Researcher: Which surface of this phage tail protein does the nanobody cover?

Target: MQHAVITELETSLAFDAEIDNPPSVKENFTTVFIDGNEVKRPDAVQHNGLINIVPQNPSSKIKSFIQNWASSRKKIRIMLDNGSTMYLLEGCYIRKMATENFSITIYYNSFKEA

Starting nanobody: QVQLVESGGGLVQAGGSLRLSCAASGSTSSIIQNGWYRQAPGKERELVAAIYIKFNYPYYADSVKGRFTISRDNAKNTVYLQMNSLKPEDTAVYYCAAMLRIDFENYWGQGTQVTVSS

This is the structural model for those sequences.
């Protein structure tokens, strides 16, 4: 887990969190055989993914934000800053929420980095 | 401490343009985001536009996309809101905000009135 600051862009709400992995591009390959030799060809590049987020000492306002987001299943935009890189995540929604500590698994449809 | 001073508000006819400015002074190196918010009478303050300084990415509320542009002059610690194609529903007090990395709290200017007549 690494530290990050999460900012919801529509409201500018921000909080500290621990995350498992920052967003990353995943390259997919298809294996084909040419003259009996294995050759890997690039397939579609994957920009979407999942992130596990553990809020650190969330305020009641942040708890309410997470609960409302989870119940609405609204797609939002998030800024994620891990101290070295900032990411803009698009099309984010909650896949799972733990009610006791407000830990969430979010899906993001795409991202950009600075 | 950060102090913010807005300017550029006023009265303009529908279809007109205004440019708001917000000069920041004090501990400006900890600012991570600038925003413009507005509040019309009887309504809650709403985010209109924001710019995240580290990678210069602007955000716009849907109601102003294509008409408003946020920008920043880093040397002057000044953020701008260019408002084009103004509509009467844009009438509000506009507030500049700076979010500091220290506490992720917004610090506010005094507000500047924008009035768009039909």
């Amino acid at each position: 887990m690494q530290h990050a600051v999460i900012t919801e862009l529509e409201t500018s709400l921000a909080f500290d969190a621990e995350i498992d992995n920052p967003p990353s591009v995943k390259e997919n390959f298809t294996t084909v055989f040419i003259d009996g030799n294995e050759v890997k060809r690039p397939d579609a590049v994957q920009h979407n993914g999942l992130i596990n987020i553990v809020p650190q000492n969330p305020s009641s306002k942040i708890k309410s934000f997470i609960q409302n987001w989870a119940s609405s299943r609204k797609k939002i935009r998030i800024m994620l800053d891990n101290g070295s890189t900032m990411y803009l995540l698009e099309g984010c929604y909650i896949r799972k929420m733990a009610t006791e500590n407000f830990s969430i698994t979010i899906y993001y449809n795409s991202f950009k980095e600075a | 401490q950060v102090q913010l001073v807005e300017s550029g508000g006023g009265l303009v006819q529908a279809g007109g343009s205004l440019r708001l400015s917000c000069a920041a002074s004090g501990s400006t190196s900890s600012i991570i985001q600038n925003g413009w918010y507005r509040q019309a009478p009887g309504k809650e303050r709403e985010l209109v536009a924001a710019i995240y300084i580290k990678f210069n990415y602007p955000y716009y509320a849907d109601s102003v996309k294509g008409r408003f542009t946020i920008s920043r002059d880093n040397a002057k610690n000044t953020v701008y809101l260019q408002m084009n194609s103004l509509k009467p529903e844009d009438t509000a007090v506009y507030y500049c905000a700076a979010m500091l990395r220290i506490d992720f709290e917004n610090y506010w200017g005094q507000g500047t009135q924008v009035t768009v007549s039909s």

Modeller: Mostly strands, where the target's hydrophobic V5, A14, M79, M86 and L88 lie alongside polar S12 and acidic D81. Numbering is sequential along each chain, with no antibody scheme. Nothing was assayed; all structures and effects on binding are model predictions.

Researcher: What does the binder mutation F104W do?

Modeller: F104, in CDR3, rests against target V5 and A14. The mutant ranks worse and cannot be placed reliably. Tryptophan may be too bulky here.

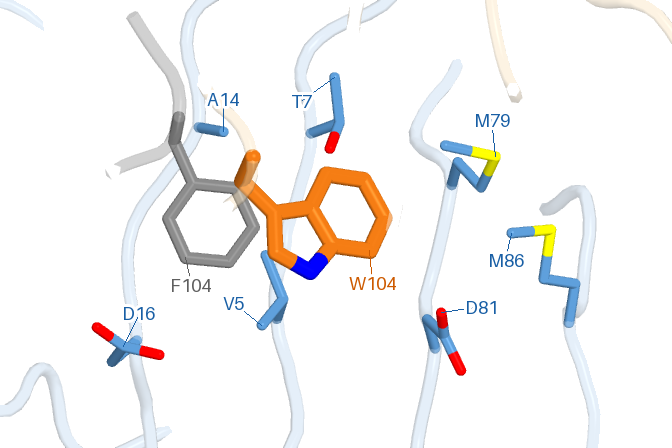
F104W near target V5 and A14, with the old side chain gray, the new orange and target residues blue. Here and below, any dashes link polar atoms that lie close in one sampled model; the text goes by what most predictions agree on, which may be fewer bonds.

Researcher: And F55V+M99L?

Modeller: F55, in CDR2, contacts target M79, M86, L88 and A114; M99 meets target S12. The pair ranks far better and becomes the template, the design that further mutations build on. V55 retains target M86 and A114, L99 grazes the surface, and binder R101 gains a salt bridge to target D16. The loops may settle better, but neither mutation is isolated.

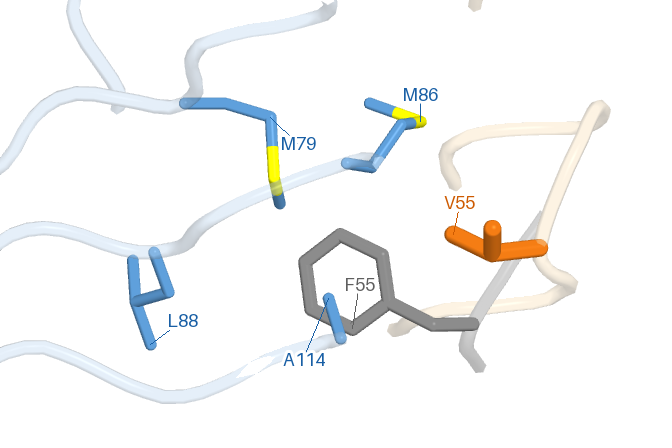
F55V beside target M79, M86, L88 and A114.

Researcher: What about Y52D+F104R?

Modeller: Y52 covers target T7, L9, M79 and M86, while F104 now spans target V5, A14, F15 and D16. The predicted loss is large, with no dependable placement. Both charges probably suit these largely nonpolar patches poorly.

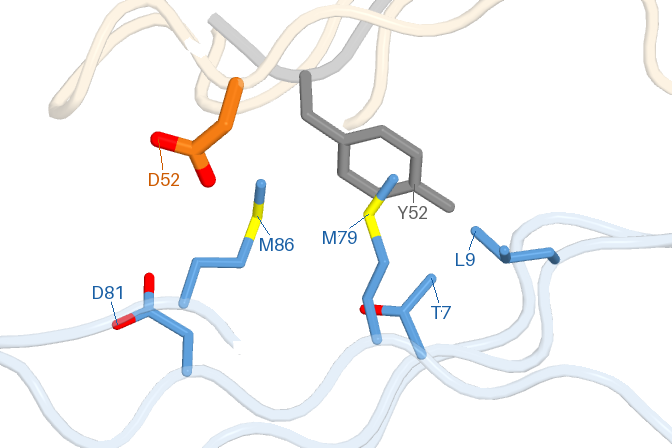
Y52D among target T7, L9, M79 and M86.

Researcher: How does Y59E fare?

Modeller: Y59 lies against target L9, E10 and R77. The mutant ranks worse. Glutamate keeps the L9 contact and forms a salt bridge with R77, which apparently does not compensate for the lost hydrophobic surface.

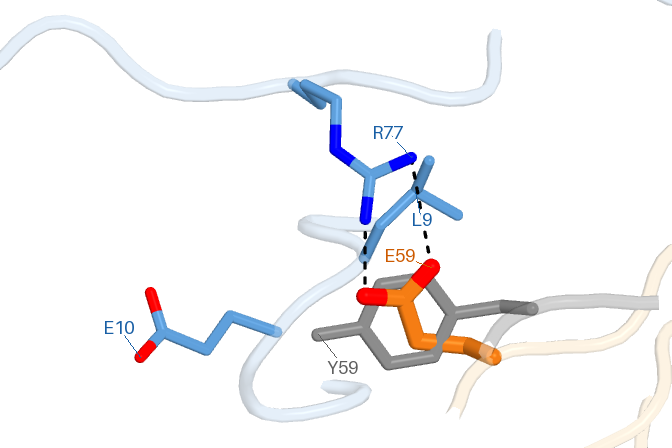
Y59E beside target L9, E10 and R77.

Researcher: And F104Y?

Modeller: Replacing the phenylalanine over target V5, A14, F15 and D16 makes binding less likely, by the model. Tyrosine keeps those contacts and hydrogen-bonds to D16, but binder R101 loses its hold on V5 and D16. The hydroxyl may compete with arginine for that acid.

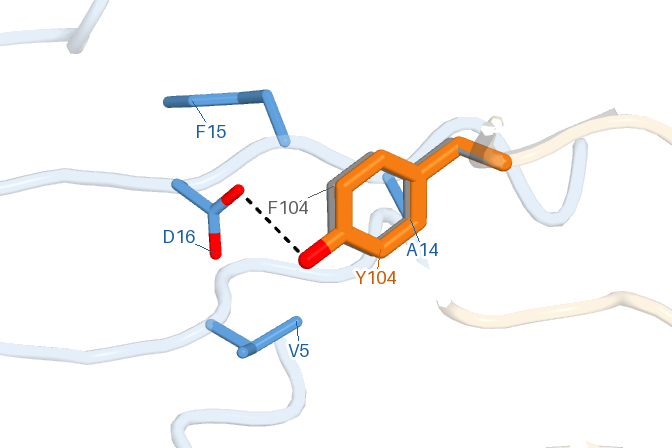
F104Y with target V5, A14, F15 and D16.

Researcher: What happens with K54R+R101F?

Modeller: K54 pairs with target D81, hydrogen-bonds to the target's G83 backbone and touches its M86; R101 holds target V5 and D16. This ranks worse. R54 keeps only the salt bridge and F101 finds no stable partner, so either could be responsible.

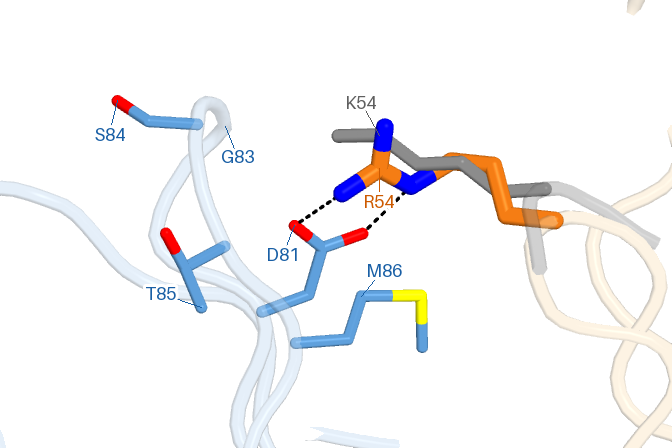
K54R near target D81, G83 and M86.

Researcher: And F104H?

Modeller: This again replaces the ring covering target V5, A14, F15 and D16. It ranks far worse, and its position is uncertain. With tryptophan and tyrosine also losing, the patch seems to prefer a nonpolar ring of phenylalanine's size.

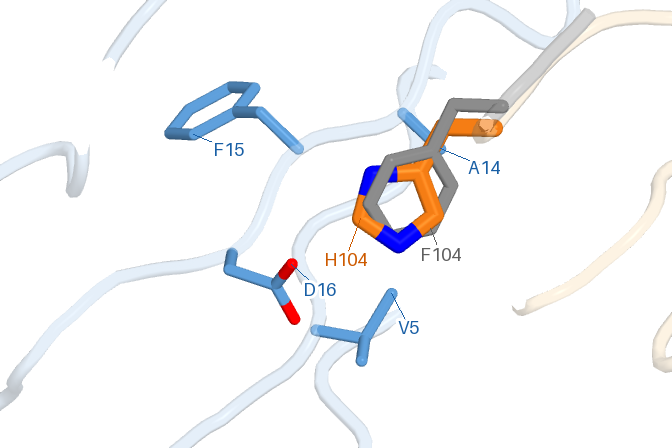
F104H against target V5, A14, F15 and D16.

Researcher: What of Y52K+K54M+Y59M?

Modeller: Y52 lies over the target's M79 patch, K54 pairs with its D81, and Y59 meets its L9, E10 and R77. The model finds binding far less likely and gives no trustworthy arrangement, so contacts cannot apportion the loss.

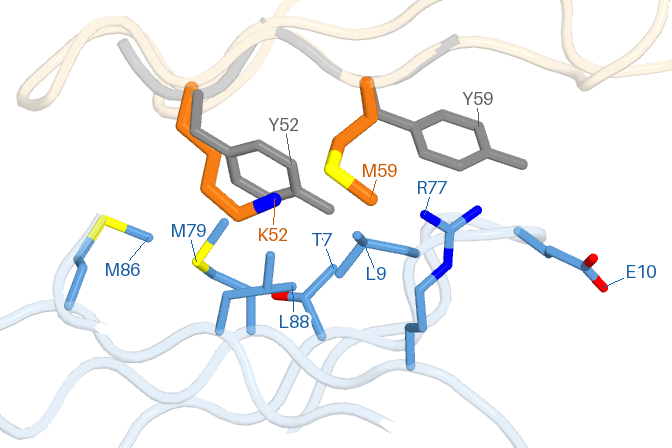
Y52K+Y59M overlaid on the template pose, near target L9, R77 and M79.

Researcher: And Q33Y, in CDR1?

Modeller: Q33 hydrogen-bonds to target S12. The result is a predicted loss. Yet Y33 keeps that bond and binder Y37 adds another to S12, so the contacts don't explain it.

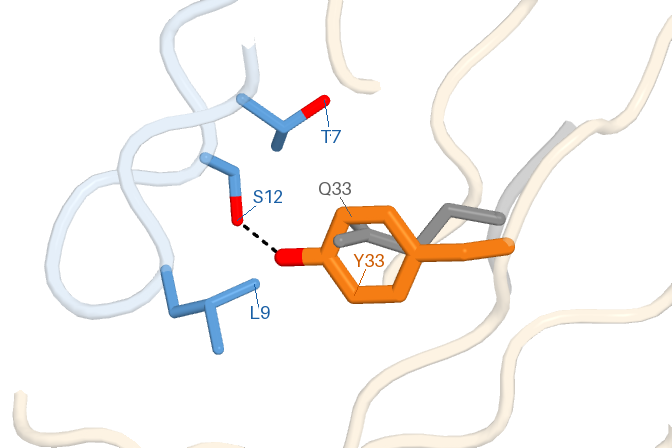
Q33Y beside target T7, L9 and S12.

Researcher: How about Y52L+K54Y?

Modeller: Y52 touches target T7, L9, M79 and M86; K54 engages target D81, G83 and M86. The mutant ranks far worse. L52 retains only M79 and Y54 only M86, suggesting a combined cost of thinner packing and lost polar bonds.

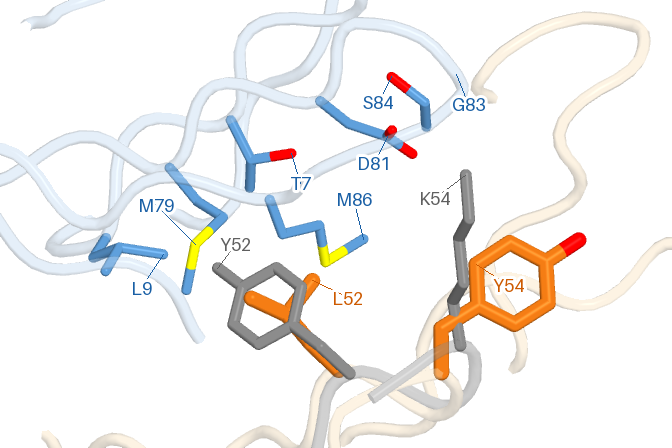
Y52L+K54Y near target M79, D81 and M86.

Researcher: And K54H alone?

Modeller: Exchanging the lysine that bonds to target D81 and G83 brings a large predicted loss, with no reliable placement. Histidine, shorter and mostly neutral, probably cannot reproduce those bonds.

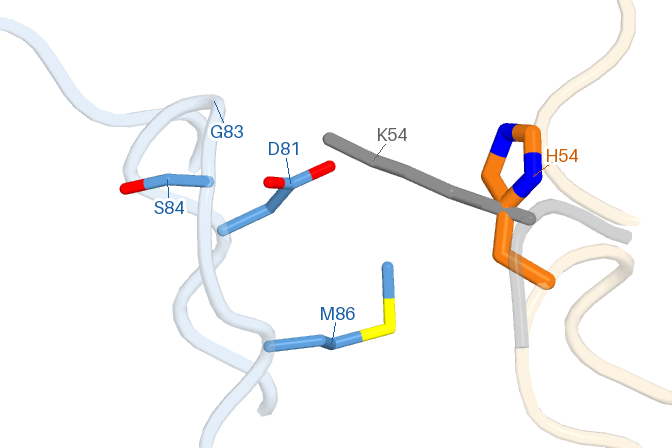
K54H with target D81, G83 and M86.

Researcher: What does K54E+Y57M do?

Modeller: K54 pairs with target D81, and Y57 leans on target M79, L88, K112 and A114. This ranks far worse and leaves the complex uncertain. Glutamate may repel D81, though losing the ring could also matter.

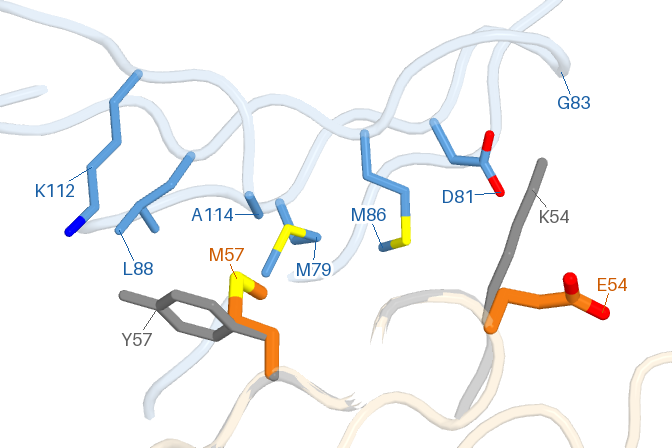
K54E+Y57M overlaid on the template pose, near target D81, L88 and A114.

Researcher: And V55Y?

Modeller: V55 touches target M86 and A114. The mutant ranks better and becomes the template. Y55 hydrogen-bonds to target D81 and lies along T85 and M86, so a ring with a polar tip seems to suit this mixed surface. Binder framework residues Y37 and L47 also reach target T11, while binder Y52 leaves target T7 and L9.

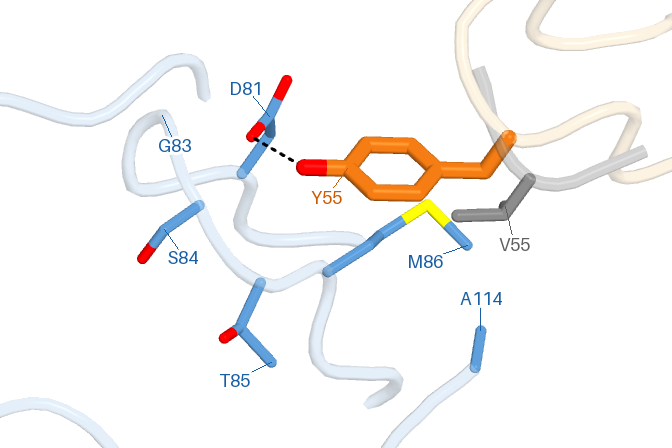
V55Y beside target D81, T85 and M86.

Researcher: What about Y52F?

Modeller: Y52 now touches target M79 and M86 and hydrogen-bonds to target D81. Removing its hydroxyl ranks worse. F52 regains target T7 and L9, but the hydrogen bond goes, as does binder K54's salt bridge. Leaving D81 with fewer partners may be the cost.

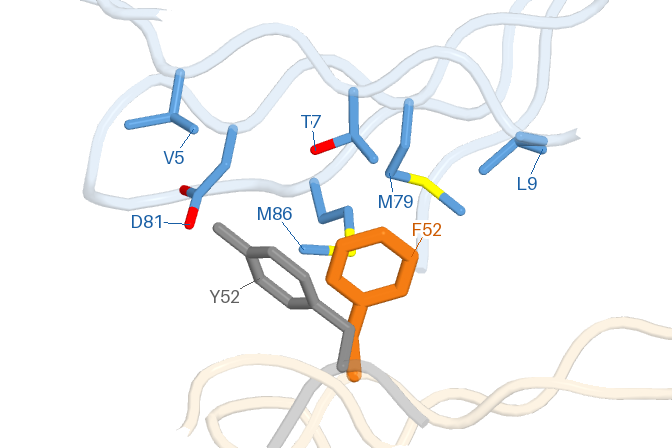
Y52F among target T7, L9, M79 and D81.

Researcher: And K54D+Y59W+R101Y?

Modeller: K54 and R101 pair with target D81 and D16; Y59 covers target L9, S12 and M79. Binding is far less likely, by the model, and no clear arrangement emerges. Removing positive partners from both acids plausibly contributes.

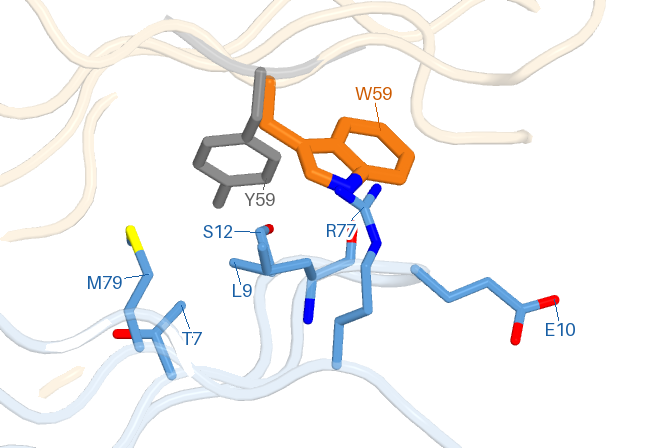
Y59W overlaid on the template pose, near target L9, S12 and M79.

Researcher: How does Y52K+K54I+Y57L compare?

Modeller: Y52 and K54 both bond to target D81, while Y57 contacts target M79, M86 and A114. It ranks far worse. Without a credible placement, the cause remains unresolved.

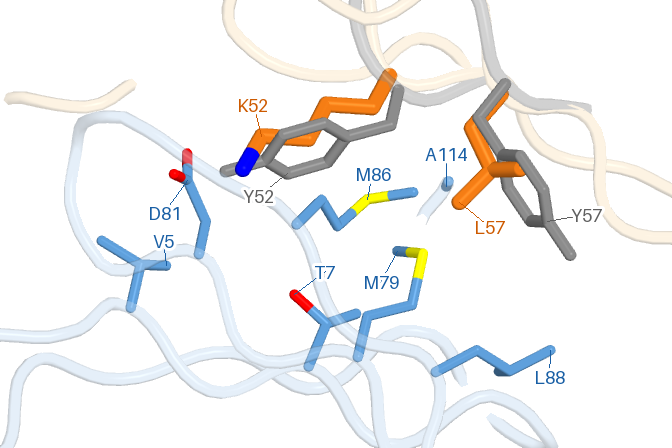
Y52K+Y57L overlaid on the template pose, near target M79, D81 and M86.

Researcher: And Q33N+N34M+Y52F?

Modeller: Q33 skims target T7, S12 and M79, N34 has no lasting target contact, and Y52 bonds to target D81. This is a predicted gain and the new template. F52 reaches target T7 and L9, and binder Y59 and D62 bond to target R77. Since Y52F alone lost, the CDR1 mutations apparently help indirectly: N33 only brushes the target and M34 makes no steady contact.

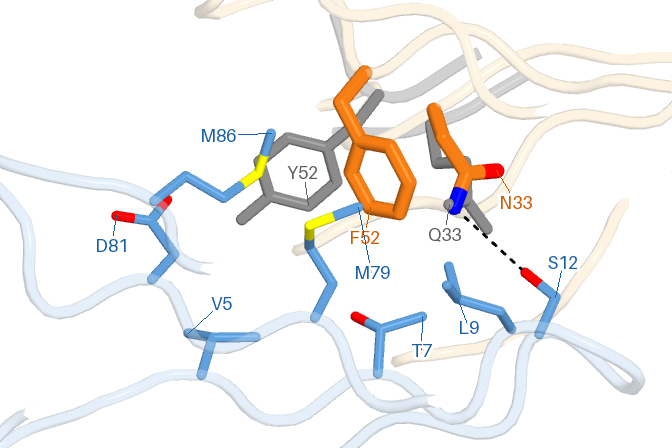
Q33N+Y52F near target T7, L9, S12 and M79.

Researcher: What about F52R+Y59V?

Modeller: F52 covers target T7, L9, M79 and M86; Y59 meets target L9 and R77. The pair ranks better and becomes the template. R52 stretches across both methionines, hydrogen-bonds to T7 and forms a salt bridge with target D81. V59 nestles against target L9, M79 and L88. Arginine may supply both packing and charge pairing, though the mutations' contributions cannot be separated.

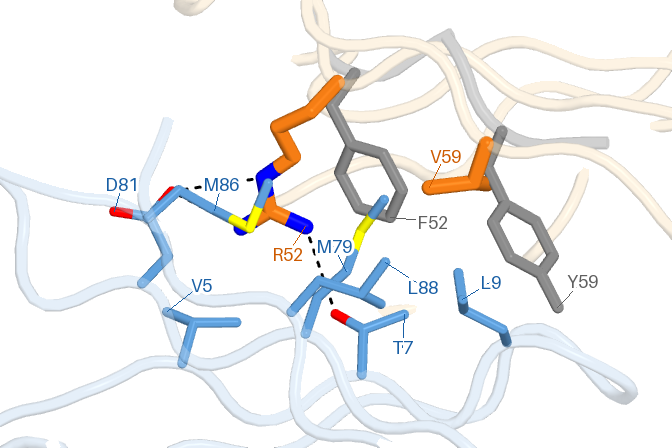
F52R+Y59V among target T7, L9, M79, D81 and L88.

Researcher: And R52G+R101N?

Modeller: These arginines pair with target D81 and D16, respectively. The mutant ranks far worse and cannot be positioned with confidence, probably because both salt bridges and the accompanying packing are removed.

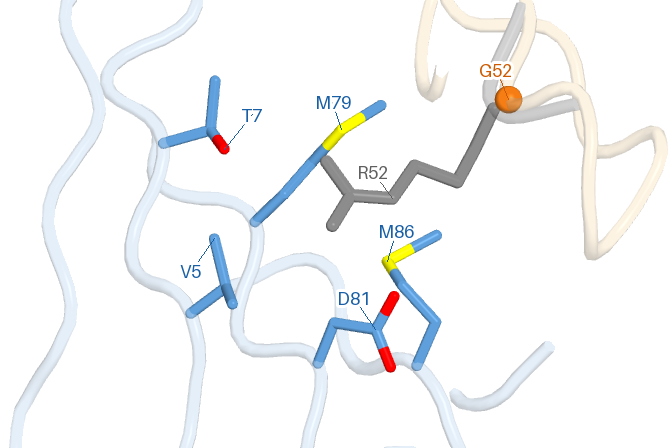
R52G overlaid on the template pose, near target T7, M79 and D81.

Researcher: Which design is best overall?

Modeller: The one carrying Q33N+N34M+Y52R+F55Y+Y59V+M99L. It ranks far better than the start, with a confidently predicted interface.

Its sequence: QVQLVESGGGLVQAGGSLRLSCAASGSTSSIINMGWYRQAPGKERELVAAIRIKYNYPVYADSVKGRFTISRDNAKNTVYLQMNSLKPEDTAVYYCAALLRIDFENYWGQGTQVTVSS

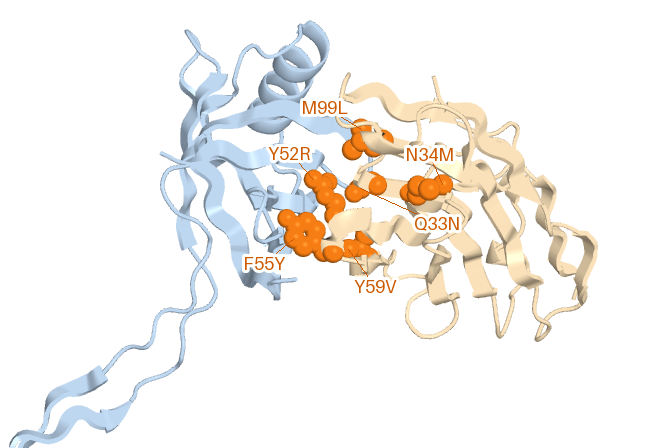
The final complex, with the target pale blue, the binder pale orange and side chains differing from the start as orange spheres.

Researcher: So what does this target want from a binder?

Modeller: The predictions favor hydrophobic cover combined with partners for the target's acids. In CDR2, R52 and Y55 engage target D81, and K54 bonds to the target's G83 backbone. Binder Y57 and V59 supply a ring and a small nonpolar side chain, together covering target L9, M79, M86 and L88. In CDR3, the favored residues are positive R101 at target D16 and nonpolar F104 over target V5 and A14. Framework Y37 and L47 add contacts at the target's L9 and E10 loop.

The predictions argue against larger or more polar rings at binder position 104, glutamate at 59, and replacing K54 or R101, although R101 only changes alongside other residues. They also caution against trusting a new polar bond without checking which contacts are lost with it.